Substitutions in a minibinder against a mycobacterial MazG domain

The starting design was a helical minibinder of 74 residues that could not be placed on its target with any confidence. That target was a Mycolicibacterium protein containing a putative catalytic core domain of the NTP pyrophosphohydrolase MazG. All structures and binding effects described here were predicted by computation, and none was measured.

Target sequence: MSIQPTPAHHAYQSGRDAAAGNLDALAIDVGTHLDRLGVDRCDWVRVGKVAEEGGEVVGALIKRTQGRATTADLEDELGDVILAALGAIDQLGLQPSELVARRWAEVSKRTPSSLTKTVAAQHEQNLGTDLGHTSNAKRWTVLTNED

Starting binder sequence: NEQRERFRAILASGITDNEEMADTLQGLMYDIAADRKRSAGDPELAAELRDVMQEAKPVNRHYVRKAVAEERAR

Predicted structure:
């Protein structure tokens, strides 16, 4: 007889502390899932996916403006960006909770006029140097467990 | 620390099923991540927990890949 909790259940067992750790557990899950699917542990593959999913968000916005996609489609792409970021953070050996807390502590100190200026600077900073992005949606279809 | 001892015990556990071993190691990794969050004010403990996690991840990956290979061979 096996009634043992799942691995995800262990992350939730301590109540409020487990809730605070959900991003870290999910990043472990994403990294492990990509390993199961045989996705290379390669920064270009796993970290580069963040930019690819960002492009899919823009695509969903364009399609919605044209009446060819719904808000639900946009929501799905936003979820994929979050999952890609968690996979990227796991690839780099970091914990999402630590990274996000550090960034939020900095971002949340900004004033409205400073925020407008900083968002433009942050946007430039976040673009990175790799401009050779191409559609690579097939590599991430393995996350959907297609048969 | 407690998580290092637990890692050692899992490796010595005699678990023969590759997927069960992978799942057990993943449970350890969840608990290490939770402990690291609570150890922000204790750099020595945080570093030790980071080290155990760095050691556990490649072992977990090994068993995950073996479990997948077994599934595909069926």
């Amino acid at each position: 007889m096996s009634i043992q909790p799942t691995p995800a259940h262990h992350a939730y067992q301590s109540g409020r502390d487990a809730a605070a750790g959900n991003l870290d557990a999910l990043a472990i899950d994403v990294g492990t899932h990509l390993d199961r699917l045989g996705v290379d542990r390669c920064d270009w593959v796993r970290v580069g996916k963040v930019a690819e999913e960002g492009g899919e968000v823009v695509g969903a916005l364009i399609k919605r403006t044209q009446g060819r996609a719904t808000t639900a489609d946009l929501e799905d792409e936003l979820g994929d960006v979050i999952l890609a970021a968690l996979g990227a953070i796991d690839q780099l050996g970091l914990q999402p909770s630590e990274l996000v807390a550090r960034r939020w502590a900095e971002v949340s100190k900004r004033t409205p006029s400073s925020l407008t200026k900083t968002v433009a600077a942050q946007h430039e900073q976040n673009l990175g140097t790799d401009l050779g992005h191409t559609s690579n949606a097939k590599r991430w279809t393995v996350l959907t467990n297609e048969d | 620390n407690e998580q290092r001892e637990r890692f050692r015990a899992i490796l010595a556990s005699g678990i023969t099923d590759n997927e069960e071993m992978a799942d057990t190691l993943q449970g350890l990794m969840y608990d290490i991540a939770a402990d690291r969050k609570r150890s922000a004010g204790d750099p020595e403990l945080a570093a030790e927990l980071r080290d155990v996690m760095q050691e556990a991840k490649p072992v977990n990956r090994h068993y995950v890949r073996k479990a997948v290979a077994e599934e595909r061979a069926r």

Each trial made one or more substitutions in the binder and was compared with the best design so far, initially the starting design.

Trial 1, p.Gln3Asn, ranked lower than the starting design. The substitution shortened an amide side chain in the binder's first helix by one methylene. Neither version had a reliable position on the target, so no contact could explain the difference, and the substitution was dropped.

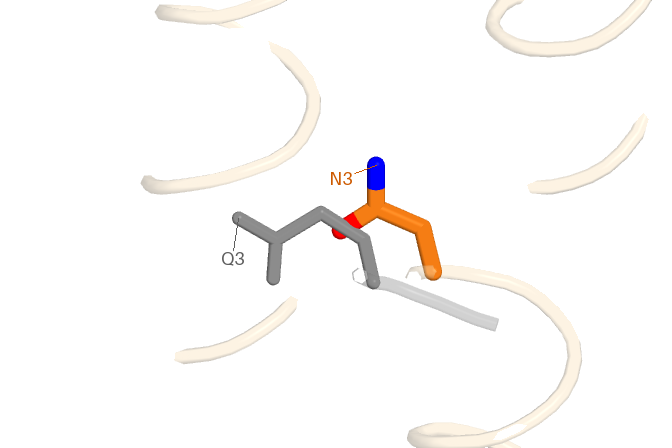
Close-up of p.Gln3Asn, with the old side chain in gray and the new one in orange; target residues, blue in these views, are too distant to appear here. Each close-up shows one of several predicted models, with close polar atoms joined by dashes; the text counts only contacts that most of the models share.

In trial 2, p.Ala46Arg also came out behind in the prediction. It replaced a methyl group in the third helix with a long, positively charged side chain. The binder's placement remained uncertain, leaving no dependable contacts to interpret, and the starting design was retained.

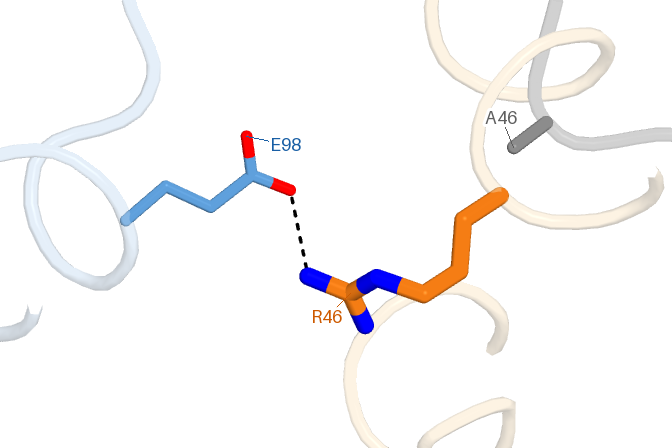
Position 46 of the binder in p.Ala46Arg, shown with target Glu98.

Trial 3 combined p.Ala46Arg/p.Asn60Gln and was predicted to stabilize the complex. The binder now had a defined position, in which its Arg46 formed a salt bridge with target Glu98 and its Gln60, also in the third helix, hydrogen-bonded to target Thr32. Since Arg46 alone had not helped, Gln60 appeared necessary for the gain, perhaps because its extra methylene brought the amide within reach of the threonine. Both substitutions were carried forward.

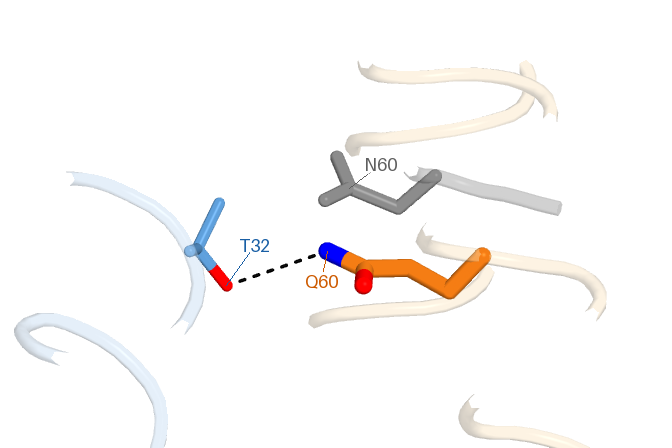
The p.Asn60Gln substitution beside target Thr32.

In trial 4, p.Arg36Lys was expected to reduce affinity. In the binder's second helix, Arg36 had rested against target Gln95 and paired with Glu98. Lysine kept both interactions and added others, including a salt bridge to target Asp24 and a hydrogen bond to Gln95, so the local contacts did not explain the outcome. Elsewhere, binder Lys57 lost its hydrogen bond to the backbone of target Asp90, which may have contributed. Arg36 was kept.

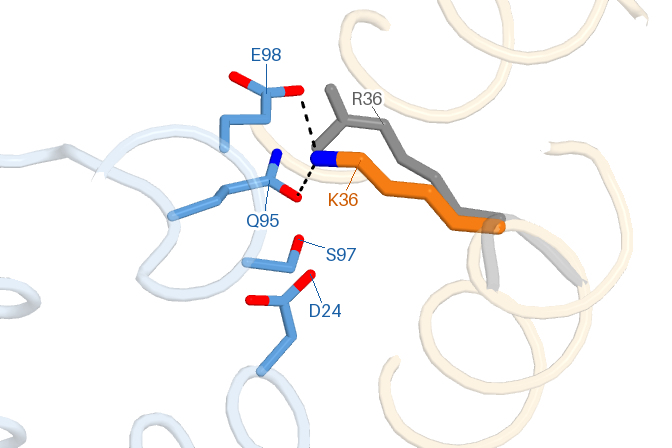
View of p.Arg36Lys with target Asp24, Gln95, Ser97 and Glu98, the old binder superimposed on the new pose.

Trial 5, p.Lys37Arg, came out ahead in the prediction. Lys37, in the second helix, had only grazed target Asp24 and Ser97, whereas arginine lay against Ala20 and formed a salt bridge with Asp24. With the charge unchanged, the benefit probably came from arginine's longer reach and its flat guanidinium group, which pairs well with a carboxylate. Although binder Gln60 lost its hydrogen bond to target Thr32, this variant became the best design so far.

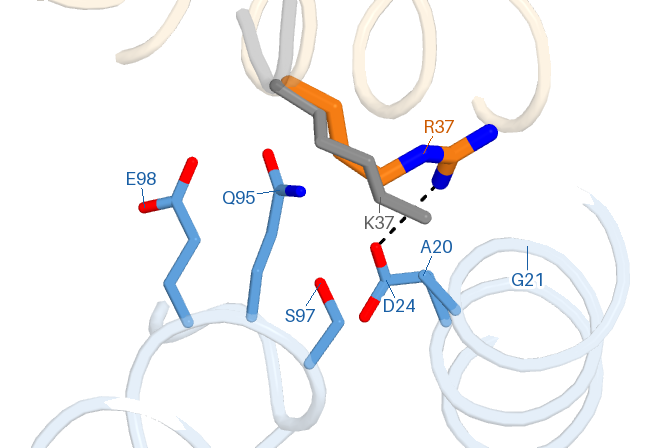
The p.Lys37Arg substitution among target Ala20, Gly21, Asp24 and Ser97.

Trial 6, p.Arg37Gln/p.Val68Leu, ranked far lower. Glutamine removed the charge that had paired with target Asp24, while leucine enlarged a third-helix side chain that had leaned on target Arg36. The binder could no longer be positioned reliably. Either loss of the salt bridge or crowding at position 68 could have been responsible, and neither substitution was adopted.

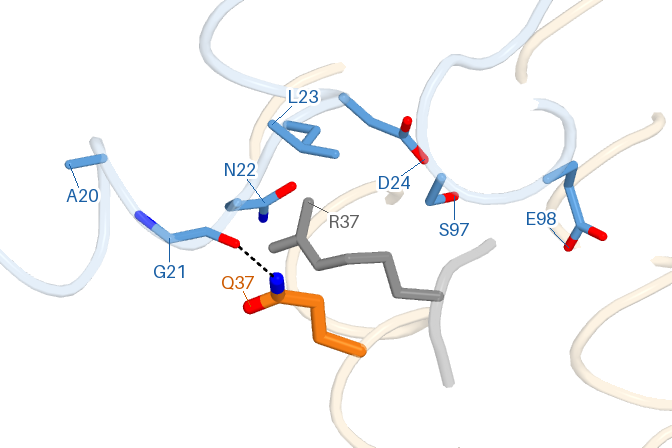
Close-up of p.Arg37Gln with target Ala20, Gly21, Asp24 and nearby residues.

In trial 7, p.Gln26Tyr was predicted to destabilize the complex severely. Gln26, in the binder's second helix, had lain against target Ile28 and Thr32 while hydrogen-bonding to Asp29. With tyrosine there, the binding position became uncertain. A rigid aromatic ring may have been too bulky for a place that a slim, flexible amide had filled, and Gln26 was retained.

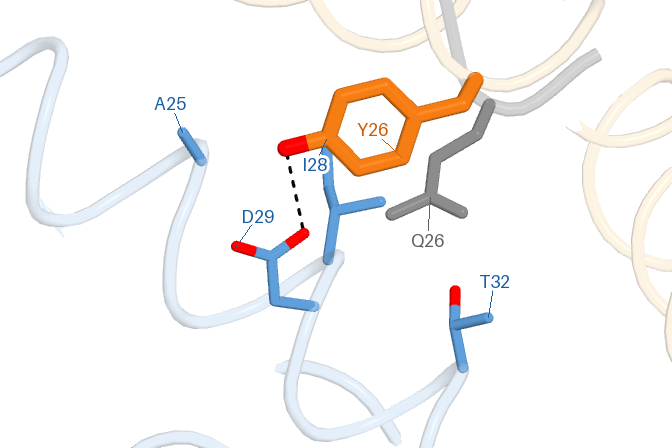
The p.Gln26Tyr substitution near target Ala25, Ile28, Asp29 and Thr32.

Trial 8 tested p.Arg37Leu, which was expected to hurt considerably. Leucine preserved the nonpolar contact with target Ala20 but could not form the salt bridge to Asp24. Recovery of the hydrogen bond between binder Gln60 and target Thr32 did not compensate. This single substitution suggested that much of the value of Arg37 lay in its charged tip, and the arginine stayed.

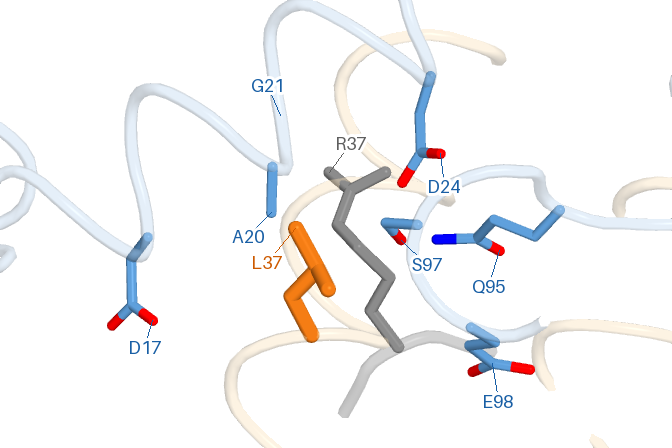
View of p.Arg37Leu with target Asp17, Ala20, Gly21 and Asp24.

In trial 9, p.Arg65Ala came out far behind in the prediction. From the third helix, Arg65 had hydrogen-bonded to the backbone of target Arg36, whereas alanine made no lasting contact. The binder's own Arg36 also lost its packing against target Gln95, and its Lys57 lost the backbone hydrogen bond to Asp90, although Gln60 regained its bond to Thr32. The long donor at position 65 thus seemed to help seat the wider interface, and it was kept.

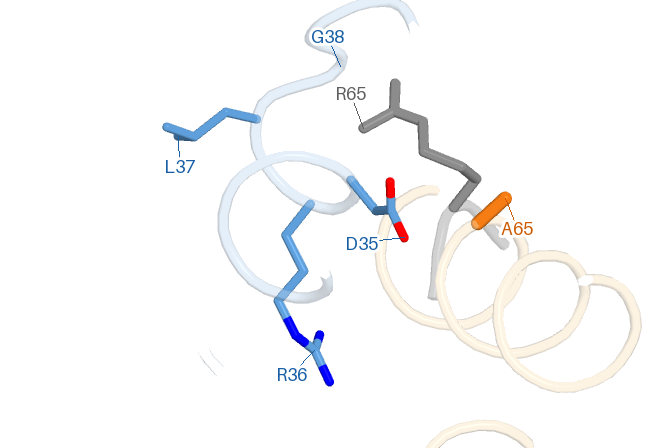
The p.Arg65Ala substitution facing target Asp35, Arg36, Leu37 and Gly38.

Trial 10, p.Arg37His/p.Lys57Arg, was expected to reduce affinity sharply. Histidine, shorter and mostly neutral, still touched target Ala20 but made no salt bridge with Asp24. In the third helix, Arg57 kept the lysine's salt bridge to target Asp90, but lost the hydrogen bond to its backbone and brought positive charge close to target Arg41. The bond from binder Gln60 to Thr32 reappeared. Both substitutions carried plausible costs that could not be separated, and both were discarded.

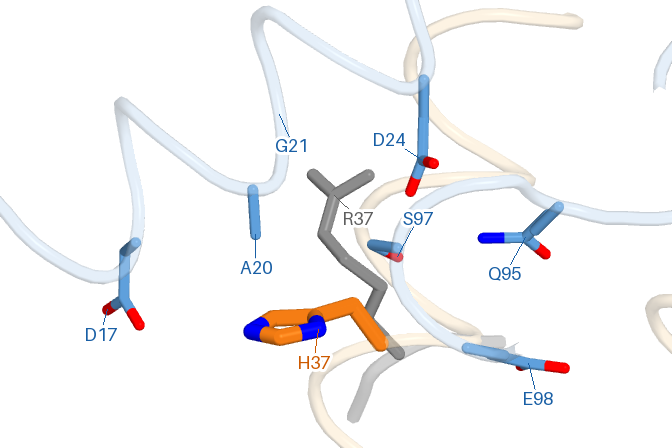
Close-up of p.Arg37His with target Asp17, Ala20, Gly21 and Asp24.

In trial 11, p.Arg37Ile/p.Lys57Leu ranked much lower. Hydrocarbon side chains replaced the positive groups that had engaged target Asp24 and Asp90, and no dependable binding position remained. Neither isoleucine nor leucine can pair with a carboxylate, which offered a likely explanation without showing how much each change cost. The best design so far was unchanged.

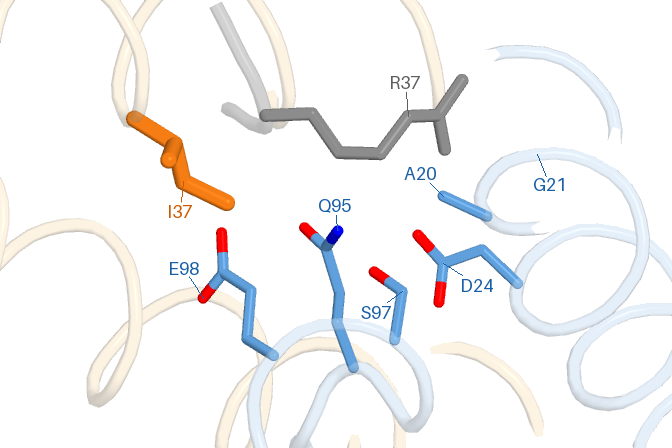
View of p.Arg37Ile with target Ala20, Gly21 and Asp24, the variant superimposed on the earlier design's pose.

Trial 12, p.Arg61Trp, was predicted to be strongly destabilizing. Arg61, in the third helix, had lain against target Asp35 and Arg41, formed a salt bridge with Asp35 and hydrogen-bonded to the backbone of Val39. It had also been close to the like charges of target Arg41 and Arg46. Tryptophan removed that potential repulsion, yet left the binder without a reliable placement. The arginine's polar interactions probably outweighed the repulsion, or the indole ring did not fit. Arg61 was retained.

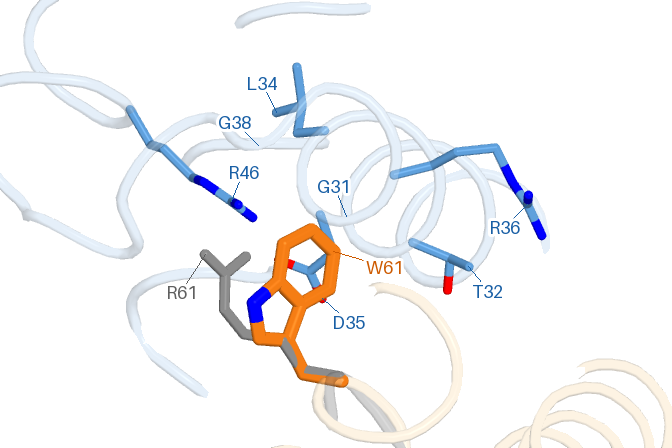
The p.Arg61Trp variant overlaid on the earlier design's pose, with target Thr32, Asp35, Gly38 and Arg46.

In trial 13, p.Tyr30Glu was expected to hurt greatly. Tyr30, in the second helix, had covered target Ala25, Ile28 and Asp29 and hydrogen-bonded to the aspartate. With glutamate, the model could no longer settle where the binder sat. The substitution removed a broad aromatic surface and put negative charge where it would probably face Asp29, either of which could account for the loss. It was not carried forward.

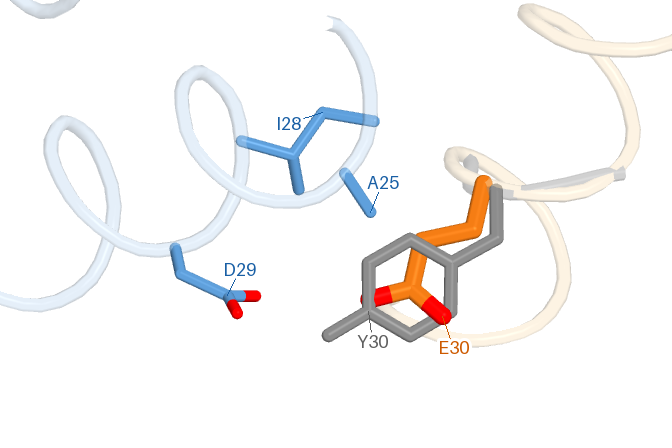
View of p.Tyr30Glu with target Ala25, Ile28 and Asp29, the variant overlaid on the earlier design's pose.

Trial 14, p.Gln3Asn/p.Arg37Asn, fell far behind in the prediction. Position 3 had no persistent contact with the target in either form. Asn37 hydrogen-bonded to target Asp24 and Ser97, and binder Gln60 again bonded to Thr32, but the salt bridge to Asp24 and the contact with Ala20 were gone. Neutral hydrogen bonds appeared to be a poor replacement for these, although Asn3 had ranked lower on its own and may have shared the cost. Neither was kept.

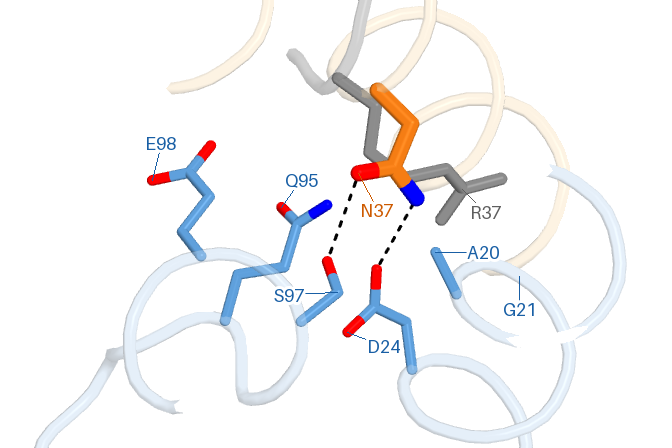
Close-up of p.Arg37Asn with target Ala20, Asp24 and Ser97.

In trial 15, p.Glu19Trp was expected to reduce affinity. Glu19, in the binder's second helix, had formed a salt bridge with target Arg36. Tryptophan lay against the same arginine but offered no opposite charge. Although aromatic rings can interact favorably with guanidinium groups, the charge pair seemed the better match here, and Glu19 stayed.

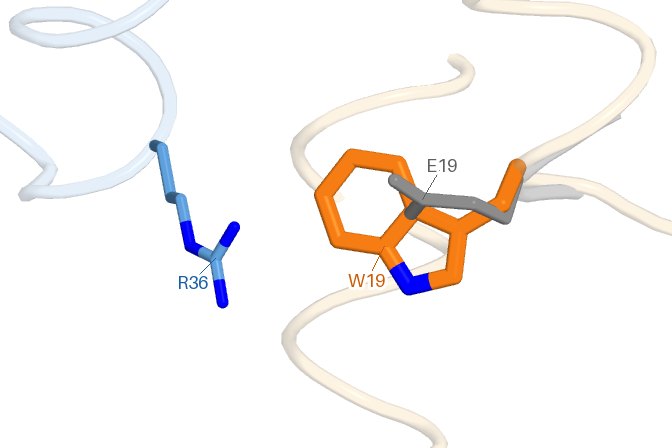
The p.Glu19Trp substitution beside target Arg36.

Trial 16, p.Val64Leu, was expected to enhance affinity. Val64, in the third helix, had touched target Asp35 and Arg36, and the longer leucine rested on Thr32 and Arg36 instead. Binder Gln26 and Gln60 both gained hydrogen bonds to Thr32, and binder Lys57 came to lie against target Arg41, while Gln26 lost contact with Ile28. Leucine probably filled the space beside the threonine more fully, and it also favors a helix more than valine does. This variant became the best design so far.

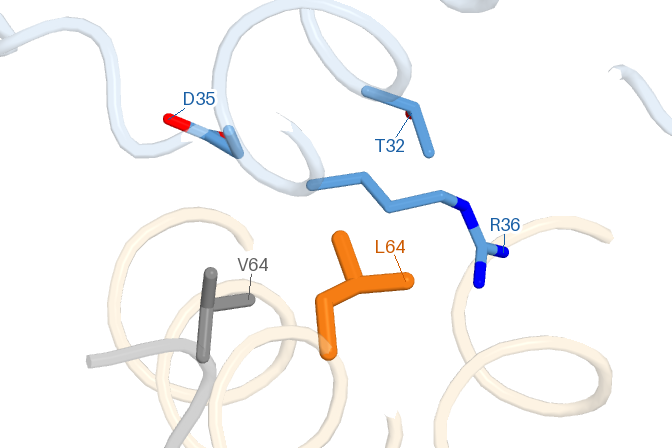
View of p.Val64Leu with target Thr32, Asp35 and Arg36.

In trial 17, the reversion p.Arg46Ala ranked lower. Alanine could not reach the target, so the salt bridge with Glu98 disappeared, and binder Lys57 no longer lay against target Arg41. Arg46 had not helped the starting design, but it appeared to contribute once the rest of the interface held it near its partner. It was retained.

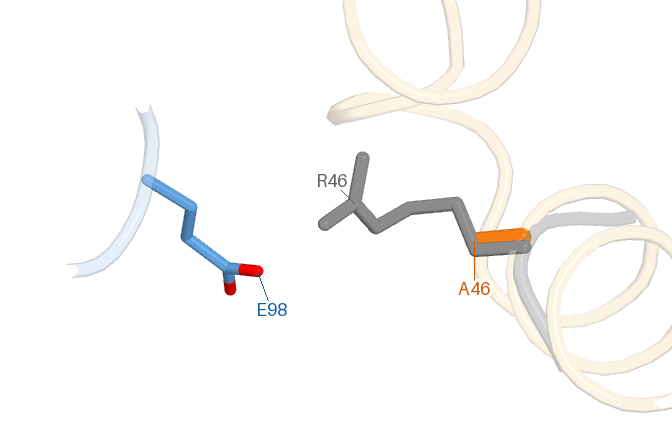
The p.Arg46Ala reversion shown with target Glu98.

Trial 18, the reversion p.Gln60Asn, was predicted to destabilize the complex substantially. The shorter amide only brushed target Thr32, and the binder shifted. Its Arg61 lost both the salt bridge to target Asp35 and the hydrogen bond to the Val39 backbone, and its Lys57 lost contact with Arg41. Because the Thr32 hydrogen bond had come and gone in earlier variants, the length of Gln60 may have mattered for seating the third helix as well as for that bond. Gln60 was kept.

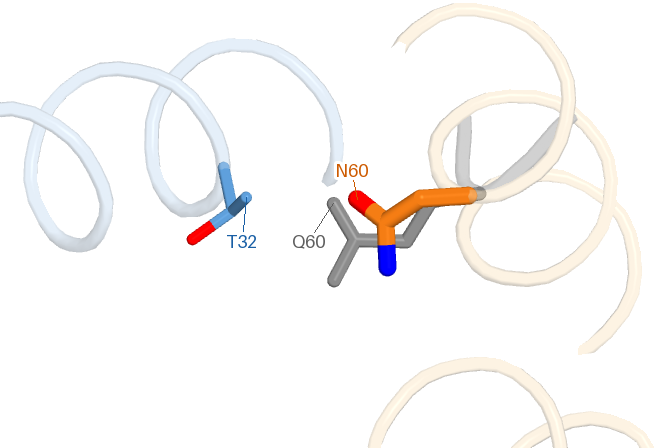
The p.Gln60Asn reversion beside target Thr32.

The best design overall was that of trial 16, carrying p.Lys37Arg/p.Ala46Arg/p.Asn60Gln/p.Val64Leu. It ranked far higher than the starting design and had a confidently predicted interface formed by its second and third helices.

Final binder sequence: NEQRERFRAILASGITDNEEMADTLQGLMYDIAADRRRSAGDPELRAELRDVMQEAKPVQRHYLRKAVAEERAR

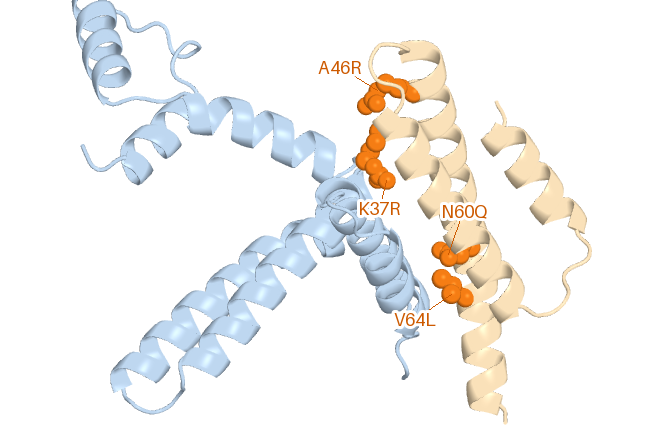
The whole final complex, with the target in pale blue, the binder in pale orange and side chains that differ from the start as orange spheres.

Against this target, the predictions favored a binder that set long, positive side chains opposite acidic residues: Arg37 for target Asp24, Arg46 for Glu98, Lys57 for Asp90 and Arg61 for Asp35. Between these, the target helix bearing Ala25, Ile28, Asp29 and Thr32 was best served by an aromatic hydrogen-bond donor at binder position 30, glutamines at 26 and 60, and leucine at 64. Target Arg36 was matched by binder Glu19 for its charge, Leu64 and Val68 for packing, and Arg65 for a backbone hydrogen bond. At binder position 36, facing target Gln95, arginine was preferred to lysine.

The predictions argued against replacing Arg37 with lysine or a neutral residue, shortening the side chains at binder positions 46, 60 or 65, introducing large rings at 19, 26 or 61, and placing an acid at 30. Lys57 and Val68 were changed only together with Arg37, so their requirements remained less certain.